Target sequence, protein YffB from Pseudomonadota: MIKLVGLKNCDTCRKAKKWLEAEGFTYAFHDVRGDGLSAEDVSGWAAKLGWEALLNHRGTTWRGLSEEQKADVDEAKAIALIVESPALMKRPVFVSGNEVILGFKQDQMDALHALK

Starting binder sequence, an 85-residue minibinder: QSPSSEEERRRAAREERVLRAIEIILAIVGRQLRRAKSPRERRRARRQAIRALLIALRMVRSVKSSPRSRRLRRRLRRMIRRLRS

Co-folded model of the target and the binder:
């Protein structure tokens, strides 16, 4: 069972869902906007991937933050920002047991197949 | 009151998630402050801690008042004040 973490209206998340279905994976979708993100999950993913990899600072949600919110980001601040505004987390995120995979390119597809 | 028991459960779950997030933030901030050794590192760690704690303070203000949320709010405010002194 794979947990697919993302946004309903994200094109890459929709592509990931279709690919998982076509490849025969069993998965559950976690919509971060509807269901939220726990600090425990975000903290654990940040520990495995690095908080810098997890933080989405290229979108309109990041640009809408105050100067104080953007300044001197570290692990604790990144986790707080993401939990408060889940769109600040990069997506999709695939979770299977202890494995956490970020993104949906060939490397991630290969990593997902290796879990079969 | 009665027709919204599902809404009450969702609100309580969201509130619990928020309060746990604040506790985790406090733990991370504490660790980072203890790691800082040099005067430069301590100044940086202080600034970063204040910023994270201000976000946590806004988070605690977004949930329904309870004894737990009031304790966390007071702790956050005291820590911010102490770090700014």
């Amino acid at each position: 069972m794979i947990k697919l973490v993302g946004l309903k209206n994200c094109d890459t998340c929709r592509k990931a869902k279709k690919w998982l279905e076509a490849e025969g994976f069993t998965y559950a979708f976690h919509d971060v906007r509807g269901d939220g993100l726990s600090a425990e999950d975000v903290s654990g993913w940040a520990a495995k991937l690095g908080w810098e990899a997890l933080l989405n600072h290229r979108g309109t949600t990041w640009r809408g933050l105050s100067e104080e919110q953007k300044a001197d980001v570290d692990e604790a601040k990144a986790i707080a920002l993401i939990v408060e505004s889940p769109a600040l987390m990069k997506r999709p995120v695939f979770v299977s047991g202890n494995e956490v995979i970020l993104g949906f390119k060939q490397d991630q597809m290969d990593a997902l197949h290796a879990l079969k | 009151q009665s027709p919204s028991s599902e809404e009450e459960r969702r609100r309580a779950a969201r509130e619990e998630r928020v309060l746990r997030a604040i506790e985790i933030i406090l733990a991370i901030v504490g660790r980072q402050l203890r790691r800082a050794k040099s005067p430069r590192e301590r100044r940086r760690a202080r600034r970063q801690a204040i910023r994270a704690l201000l976000i946590a303070l806004r988070m605690v203000r977004s949930v329904k008042s309870s004894p737990r949320s009031r304790r966390l709010r007071r702790r956050l405010r005291r820590m911010i004040r102490r770090l700014r002194s």

The site on YffB combines a nonpolar patch, including Ala39, Ala76, Ala80, Leu81 and Val83, with the acidic Glu40, Asp72, Asp74 and Glu84 and the basic Lys77. The binder covers the patch with Ala21, Ile24, Ile25 and Ile28 from its first helix and Ala52 and Ile55 from its second. Its Arg20, Arg51 and Arg58 form salt bridges with target Glu40, Asp72 and Glu84, respectively. All structures and binding effects here are computed, and would need experiments to confirm them.

## Mutant 1: Arg20Met+Ile24Val+Arg44Tyr

Arg20Met+Ile24Val+Arg44Tyr sharply decreases predicted affinity relative to the starting design. In the binder's first helix, Arg20 originally pairs with target Glu40 and Ile24 rests against target Ala39 and Glu40, while Arg44 in the second helix has no stable partner. The mutant cannot be placed reliably on the target. Lost charge and reduced packing are plausible causes, but their effects cannot be separated.

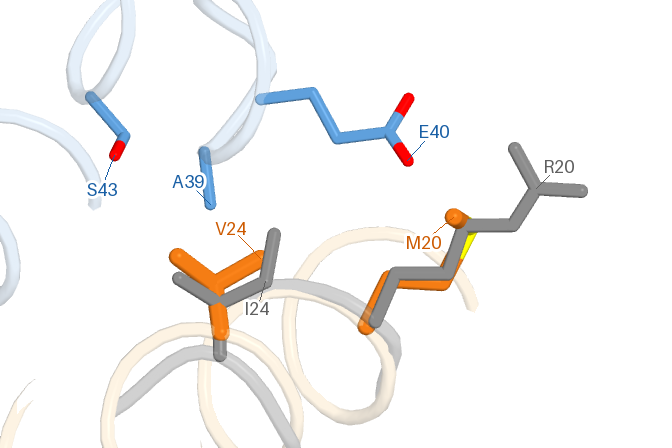
Ile24Val and Arg20Met near target Ala39, Glu40 and Ser43, with old side chains in gray, new ones in orange and target residues in blue. These views use one predicted model apiece and draw its polar contacts as dashes; the text counts only contacts that most of the models share.

## Mutant 2: Ile24Val+Arg31His+Arg51Tyr

Predicted affinity decreases with Ile24Val+Arg31His+Arg51Tyr. The changes shorten binder Ile24, replace an arginine that only grazes target Glu75, and remove the charge that pairs with target Asp72. No dependable binding pose emerges, so the new contacts are unknown, and the starting design stays.

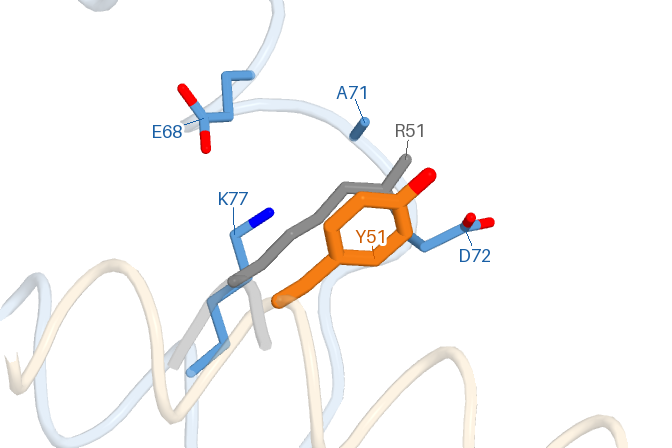
Arg51Tyr beside target Glu68, Ala71, Asp72 and Lys77.

## Mutant 3: Ile22Gly

Ile22Gly greatly increases predicted affinity. Neither residue at this first-helix position makes a lasting contact with the target. Elsewhere, binder Ile28 gains packing against target Glu75, binder Met59 reaches target Val83, and binder Arg44 pairs with target Asp72. Glycine usually destabilizes a helix, but removing this side chain may let the helices settle differently on the site. The change is carried forward.

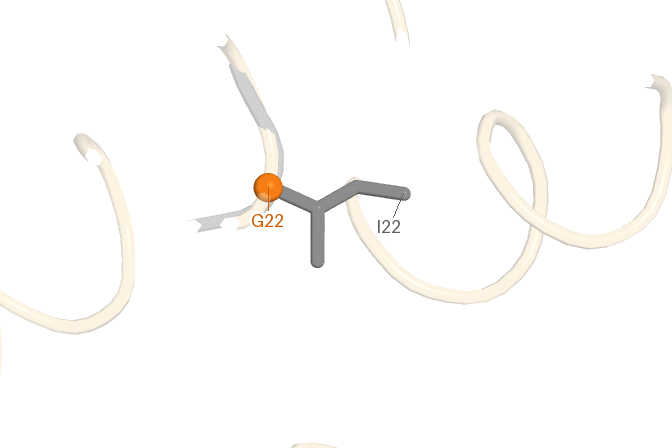
Ile22Gly, with no target residue near enough to be shown.

## Mutant 4: Arg20Pro+Arg47Val+Gln48Arg

Added to the Ile22Gly design, Arg20Pro+Arg47Val+Gln48Arg causes a large decrease in predicted affinity. The binder loses the salt bridges from Arg20 to target Glu40 and from Arg47 to target Asp72. Binder position 48 keeps its packing but trades a hydrogen bond to that aspartate for a salt bridge. The new pairing apparently cannot offset the losses, and proline may also distort the first helix.

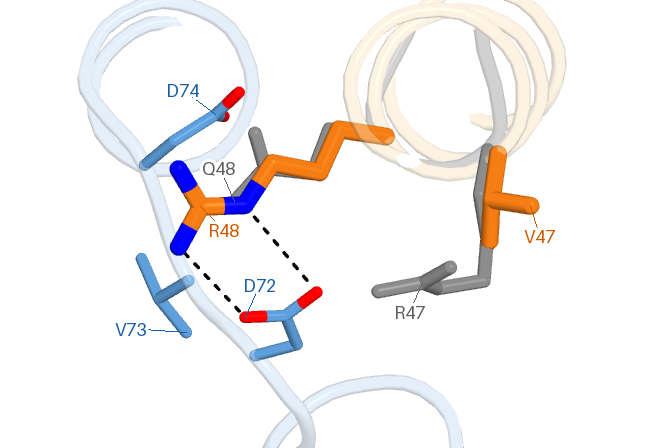
Gln48Arg and Arg47Val next to target Asp72, Val73 and Asp74.

## Mutant 5: Met59Ala

With Met59Ala, predicted affinity decreases steeply. Met59, in the binder's second helix, lies against target Val83 and Glu84, whereas alanine holds no contact there. Binder Arg17 picks up packing with target Leu37, but methionine's long nonpolar reach seems to be worth much more.

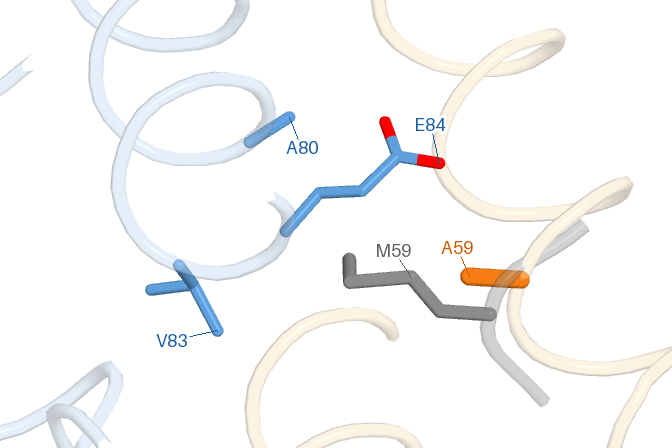
Met59Ala with target Ala80, Val83 and Glu84.

## Mutant 6: Gln32Arg

Gln32Arg brings a large increase in predicted affinity. The glutamine, in the binder's first helix, only brushes target Asp74, Glu75 and Ala76, while arginine forms a salt bridge with Asp74. A longer, positive side chain probably suits this acidic stretch, even though binder Arg44 loses its bridge to target Asp72. The best design so far is now Ile22Gly+Gln32Arg.

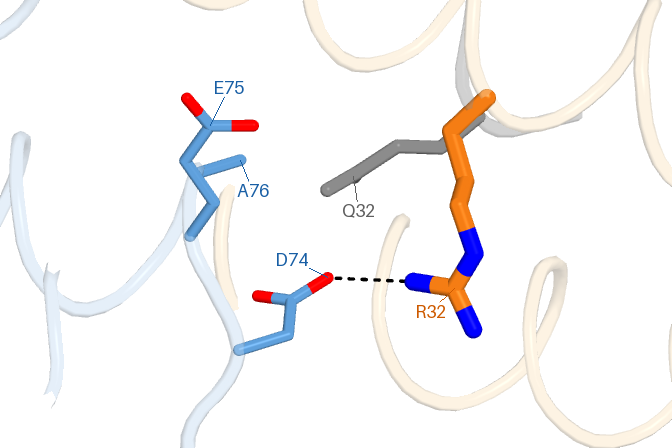
Gln32Arg alongside target Asp74, Glu75 and Ala76.

## Mutant 7: Ile28Pro

Predicted affinity decreases sharply with Ile28Pro. Binder Ile28 covers target Ala76, and the proline mutant has no reliable pose. Proline lacks the backbone hydrogen that helical bonding needs, so it likely disrupts the first helix as well as the local packing.

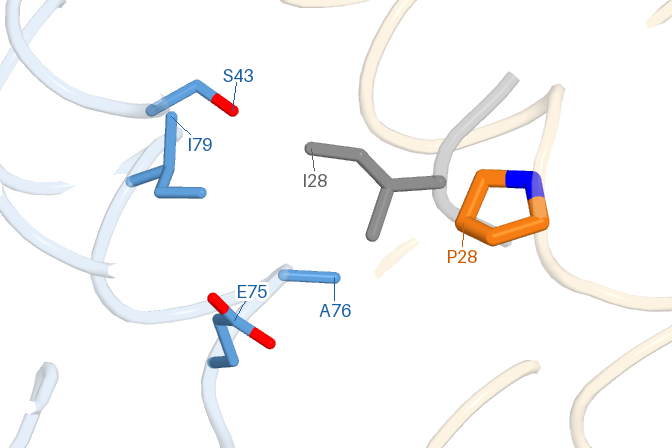
Ile28Pro near target Ser43, Glu75, Ala76 and Ile79.

## Mutant 8: Arg17Thr

Arg17Thr strongly decreases predicted affinity. From the binder's first helix, Arg17 hydrogen-bonds to the backbone of target Asp35 and leans on Gly36. Threonine bonds to the backbone of target Leu37 instead, and binder Arg14 and Ala21 gain contacts with target Val83. Arginine's reach or charge may matter, though the contacts alone do not explain so large a loss.

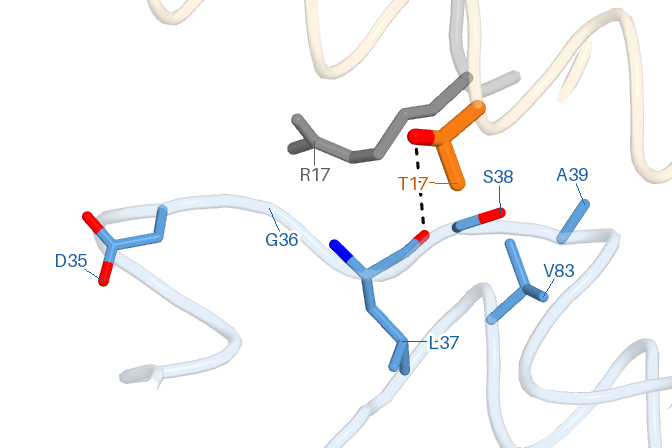
Arg17Thr beside target Asp35 through Ala39, and Val83.

## Mutant 9: Arg47Val

On its own, Arg47Val decreases predicted affinity. The salt bridge from this second-helix position to target Asp72 gives way to a glancing contact. Binder Arg44 takes up a bridge to that aspartate and binder Gln48 bonds to its backbone, but these seem an incomplete substitute.

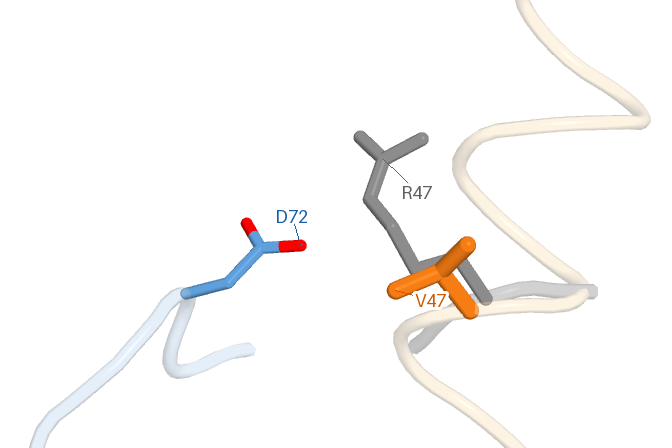
Arg47Val and target Asp72.

## Mutant 10: Ile24Trp

A large decrease in predicted affinity follows Ile24Trp. Tryptophan keeps the isoleucine's contacts with target Ala39 and Glu40 and extends to Ser43, so lost contacts are not the explanation. The bulky ring may simply fit this surface less well than a compact aliphatic side chain.

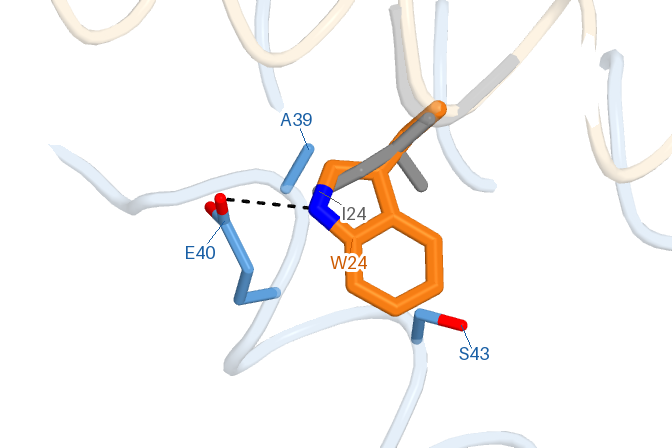
Ile24Trp with target Ala39, Glu40 and Ser43.

## Mutant 11: Ile25Lys

Ile25Lys greatly decreases predicted affinity. Binder Ile25 sits against target Ala80 in the nonpolar patch, and with lysine the binder's placement becomes uncertain. Burying a positive charge here, near target Lys77, is probably costly.

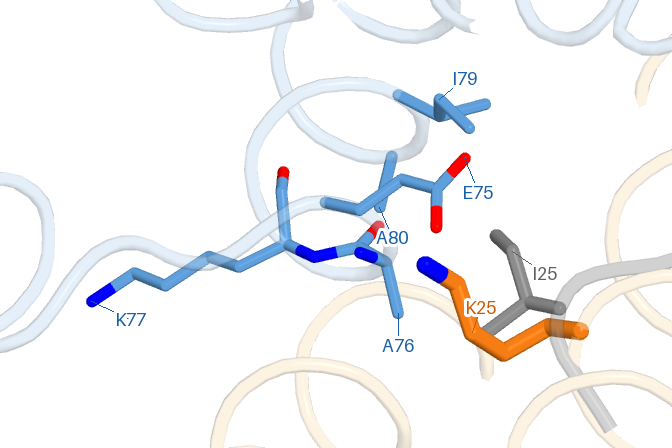
Ile25Lys, overlaid on the earlier design's pose, with target Glu75, Ala76, Lys77, Ile79 and Ala80.

## Mutant 12: Ile55Gln

Ile55Gln leaves predicted affinity essentially unchanged. Glutamine preserves the second helix's packing against target Lys77, Ala80 and Leu81 and adds hydrogen bonds to target Gln69 and Glu84. Binder Ala21 and Arg58 also gain packing. These gains may only repay the cost of taking a polar group out of water, and Ile55 is retained.

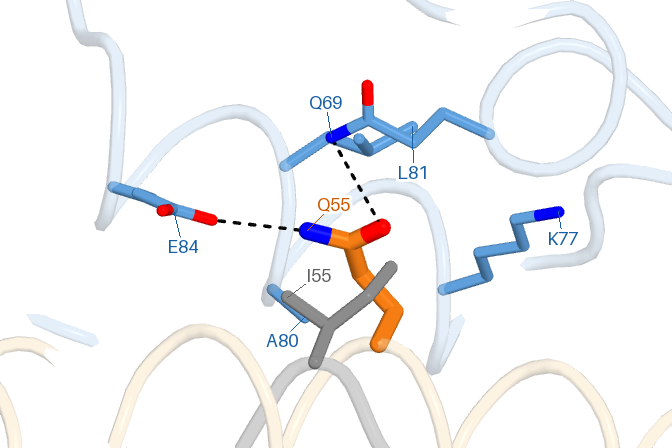
Ile55Gln among target Gln69, Lys77, Ala80, Leu81 and Glu84.

## Mutant 13: Gln48Met

Predicted affinity decreases steeply with Gln48Met. Both side chains fit against target Asp72 and Asp74, but only glutamine donates a hydrogen bond to Asp72. Since they are similar in size, the result suggests that this acidic loop favors a polar partner on the binder.

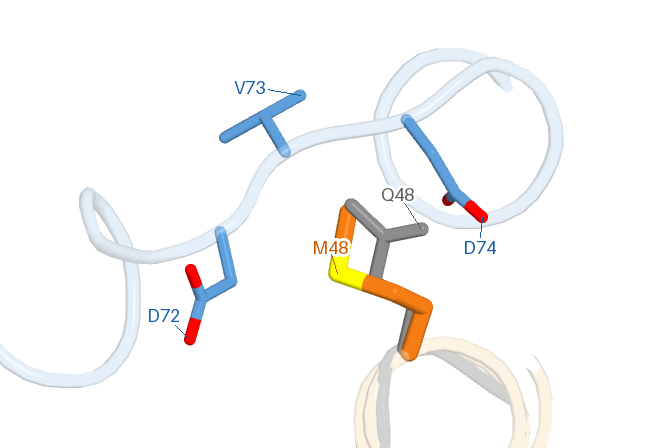
Gln48Met next to target Asp72, Val73 and Asp74.

## Mutant 14: Ile25Phe

Ile25Phe produces a large decrease in predicted affinity. Where isoleucine meets target Ala80, phenylalanine yields no trustworthy pose. Nonpolar character alone thus seems insufficient, perhaps because a rigid ring is too large for the space.

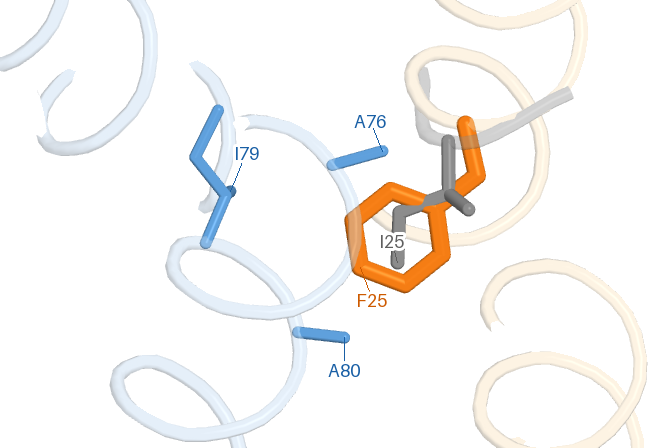
Ile25Phe near target Ala76, Ile79 and Ala80.

## Mutant 15: Arg51Ser+Ser66Thr+Met79Ala

Predicted affinity increases with Arg51Ser+Ser66Thr+Met79Ala. Binder Arg51 bridges to target Asp72 but lies close to the like charge of target Lys77, whereas serine hydrogen-bonds to that lysine. Binder Arg44 and Gln48 gain interactions with target Asp72, and binder Ile55 reaches target Glu84. In exchange, binder Arg32 loses its bridge to target Asp74 and binder Met59 its contact with target Ala80.

Relief of charge repulsion is a plausible reason, since binder positions 66, in a loop, and 79, in the third helix, make no consistent target contact before or after. No change is tested alone, however, so the credit belongs to the set. All three join the best design so far.

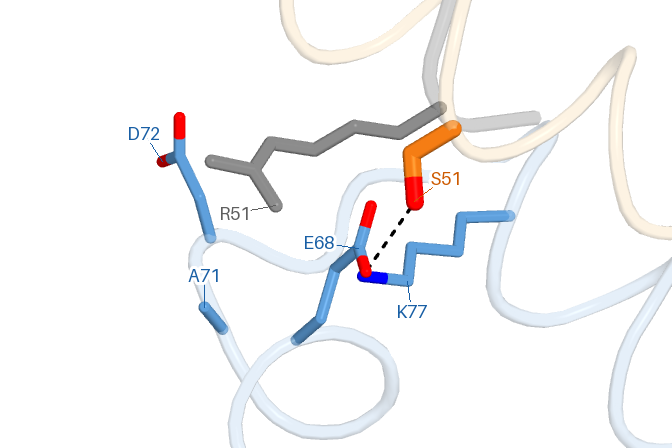
Arg51Ser beside target Glu68, Ala71, Asp72 and Lys77.

## Mutant 16: Ala21Trp

Ala21Trp sharply decreases predicted affinity. Binder Ala21 only skims target Ala39 and Val83, and the tryptophan mutant has no well-defined pose. The gap under the first helix is probably too narrow for so large a side chain.

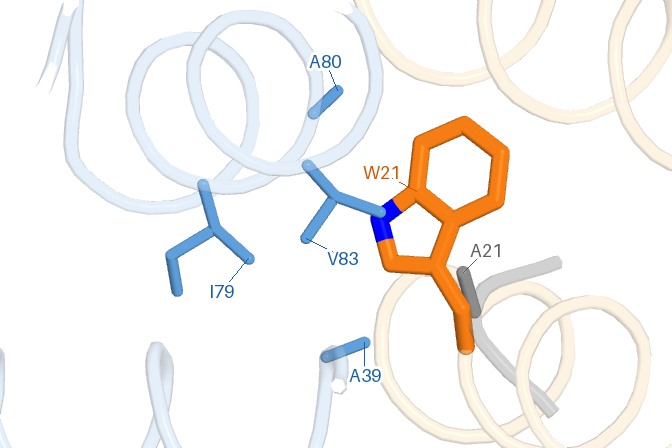
Ala21Trp with target Ala39, Ile79, Ala80 and Val83.

## Mutant 17: Arg17Lys+Arg20Tyr+Arg47Ser

Together, Arg17Lys+Arg20Tyr+Arg47Ser decrease predicted affinity. Binder Lys17 keeps the hydrogen bond to the backbone of target Asp35 and adds packing against Gly36 and Ser38. Binder Tyr20 and Ser47 give up the salt bridges to target Glu40 and Asp72, which is the likelier, though unproven, source of the decrease.

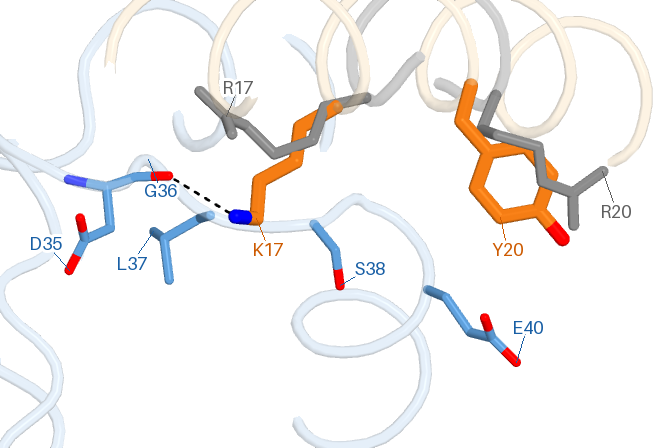
Arg17Lys and Arg20Tyr near target Asp35 through Ser38, and Glu40.

## Mutant 18: Ile25Leu

Predicted affinity stays about level with Ile25Leu. Leucine keeps the contact with target Ala80 and spreads onto Ala76 and Ile79, while binder Ile28 loses its packing against target Glu75. An aliphatic side chain of the same size appears to be tolerated without clear benefit, so Ile25 stays.

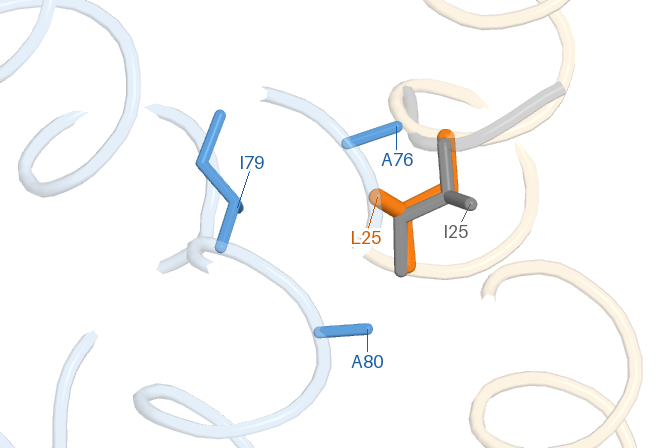
Ile25Leu alongside target Ala76, Ile79 and Ala80.

## The final design and what the target favors

The best design overall is mutant 15, which carries Ile22Gly+Gln32Arg+Arg51Ser+Ser66Thr+Met79Ala. Its predicted affinity is far higher than the starting design's, and its interface is modelled with confidence.

Final binder sequence: QSPSSEEERRRAAREERVLRAGEIILAIVGRRLRRAKSPRERRRARRQAISALLIALRMVRSVKSTPRSRRLRRRLRRAIRRLRS

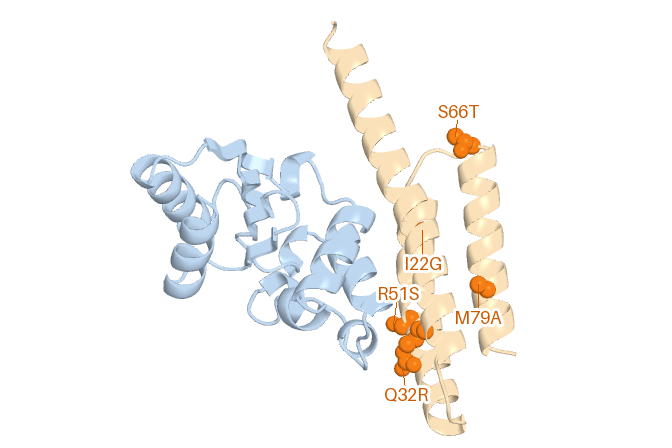
The whole final complex, with the target in pale blue, the binder in pale orange and side chains that differ from the start as orange spheres.

The predictions favor a compact aliphatic face over the target's nonpolar patch. On the binder's first helix, that means a small Ala21, isoleucine at 24 and 28, and isoleucine or leucine at 25. On the second, Ala52 and Ile55 cover the area around target Lys77, with glutamine tolerated at 55, and the long Met59 reaches target Val83 and Glu84. Glycine is preferred to isoleucine at binder position 22, apparently for indirect reasons.

Around this face, the predictions favor positive charges and hydrogen-bond donors. Binder Arg17 meets the backbone of target Asp35, binder Arg20 and Arg58 pair with target Glu40 and Glu84, and binder Arg44, Arg47 and Gln48 converge on target Asp72. Binder Arg32 is also favored, although its salt bridge does not persist in the final model. Beside target Lys77, a small neutral partner such as binder Ser51 may suit better than arginine.

The changes the predictions disfavor are aromatic rings at binder positions 21, 24 and 25, lysine at 25, proline within the first helix, shortening Arg17 or Met59, and removing the polar groups at 47 and 48 that engage the target's acidic loop.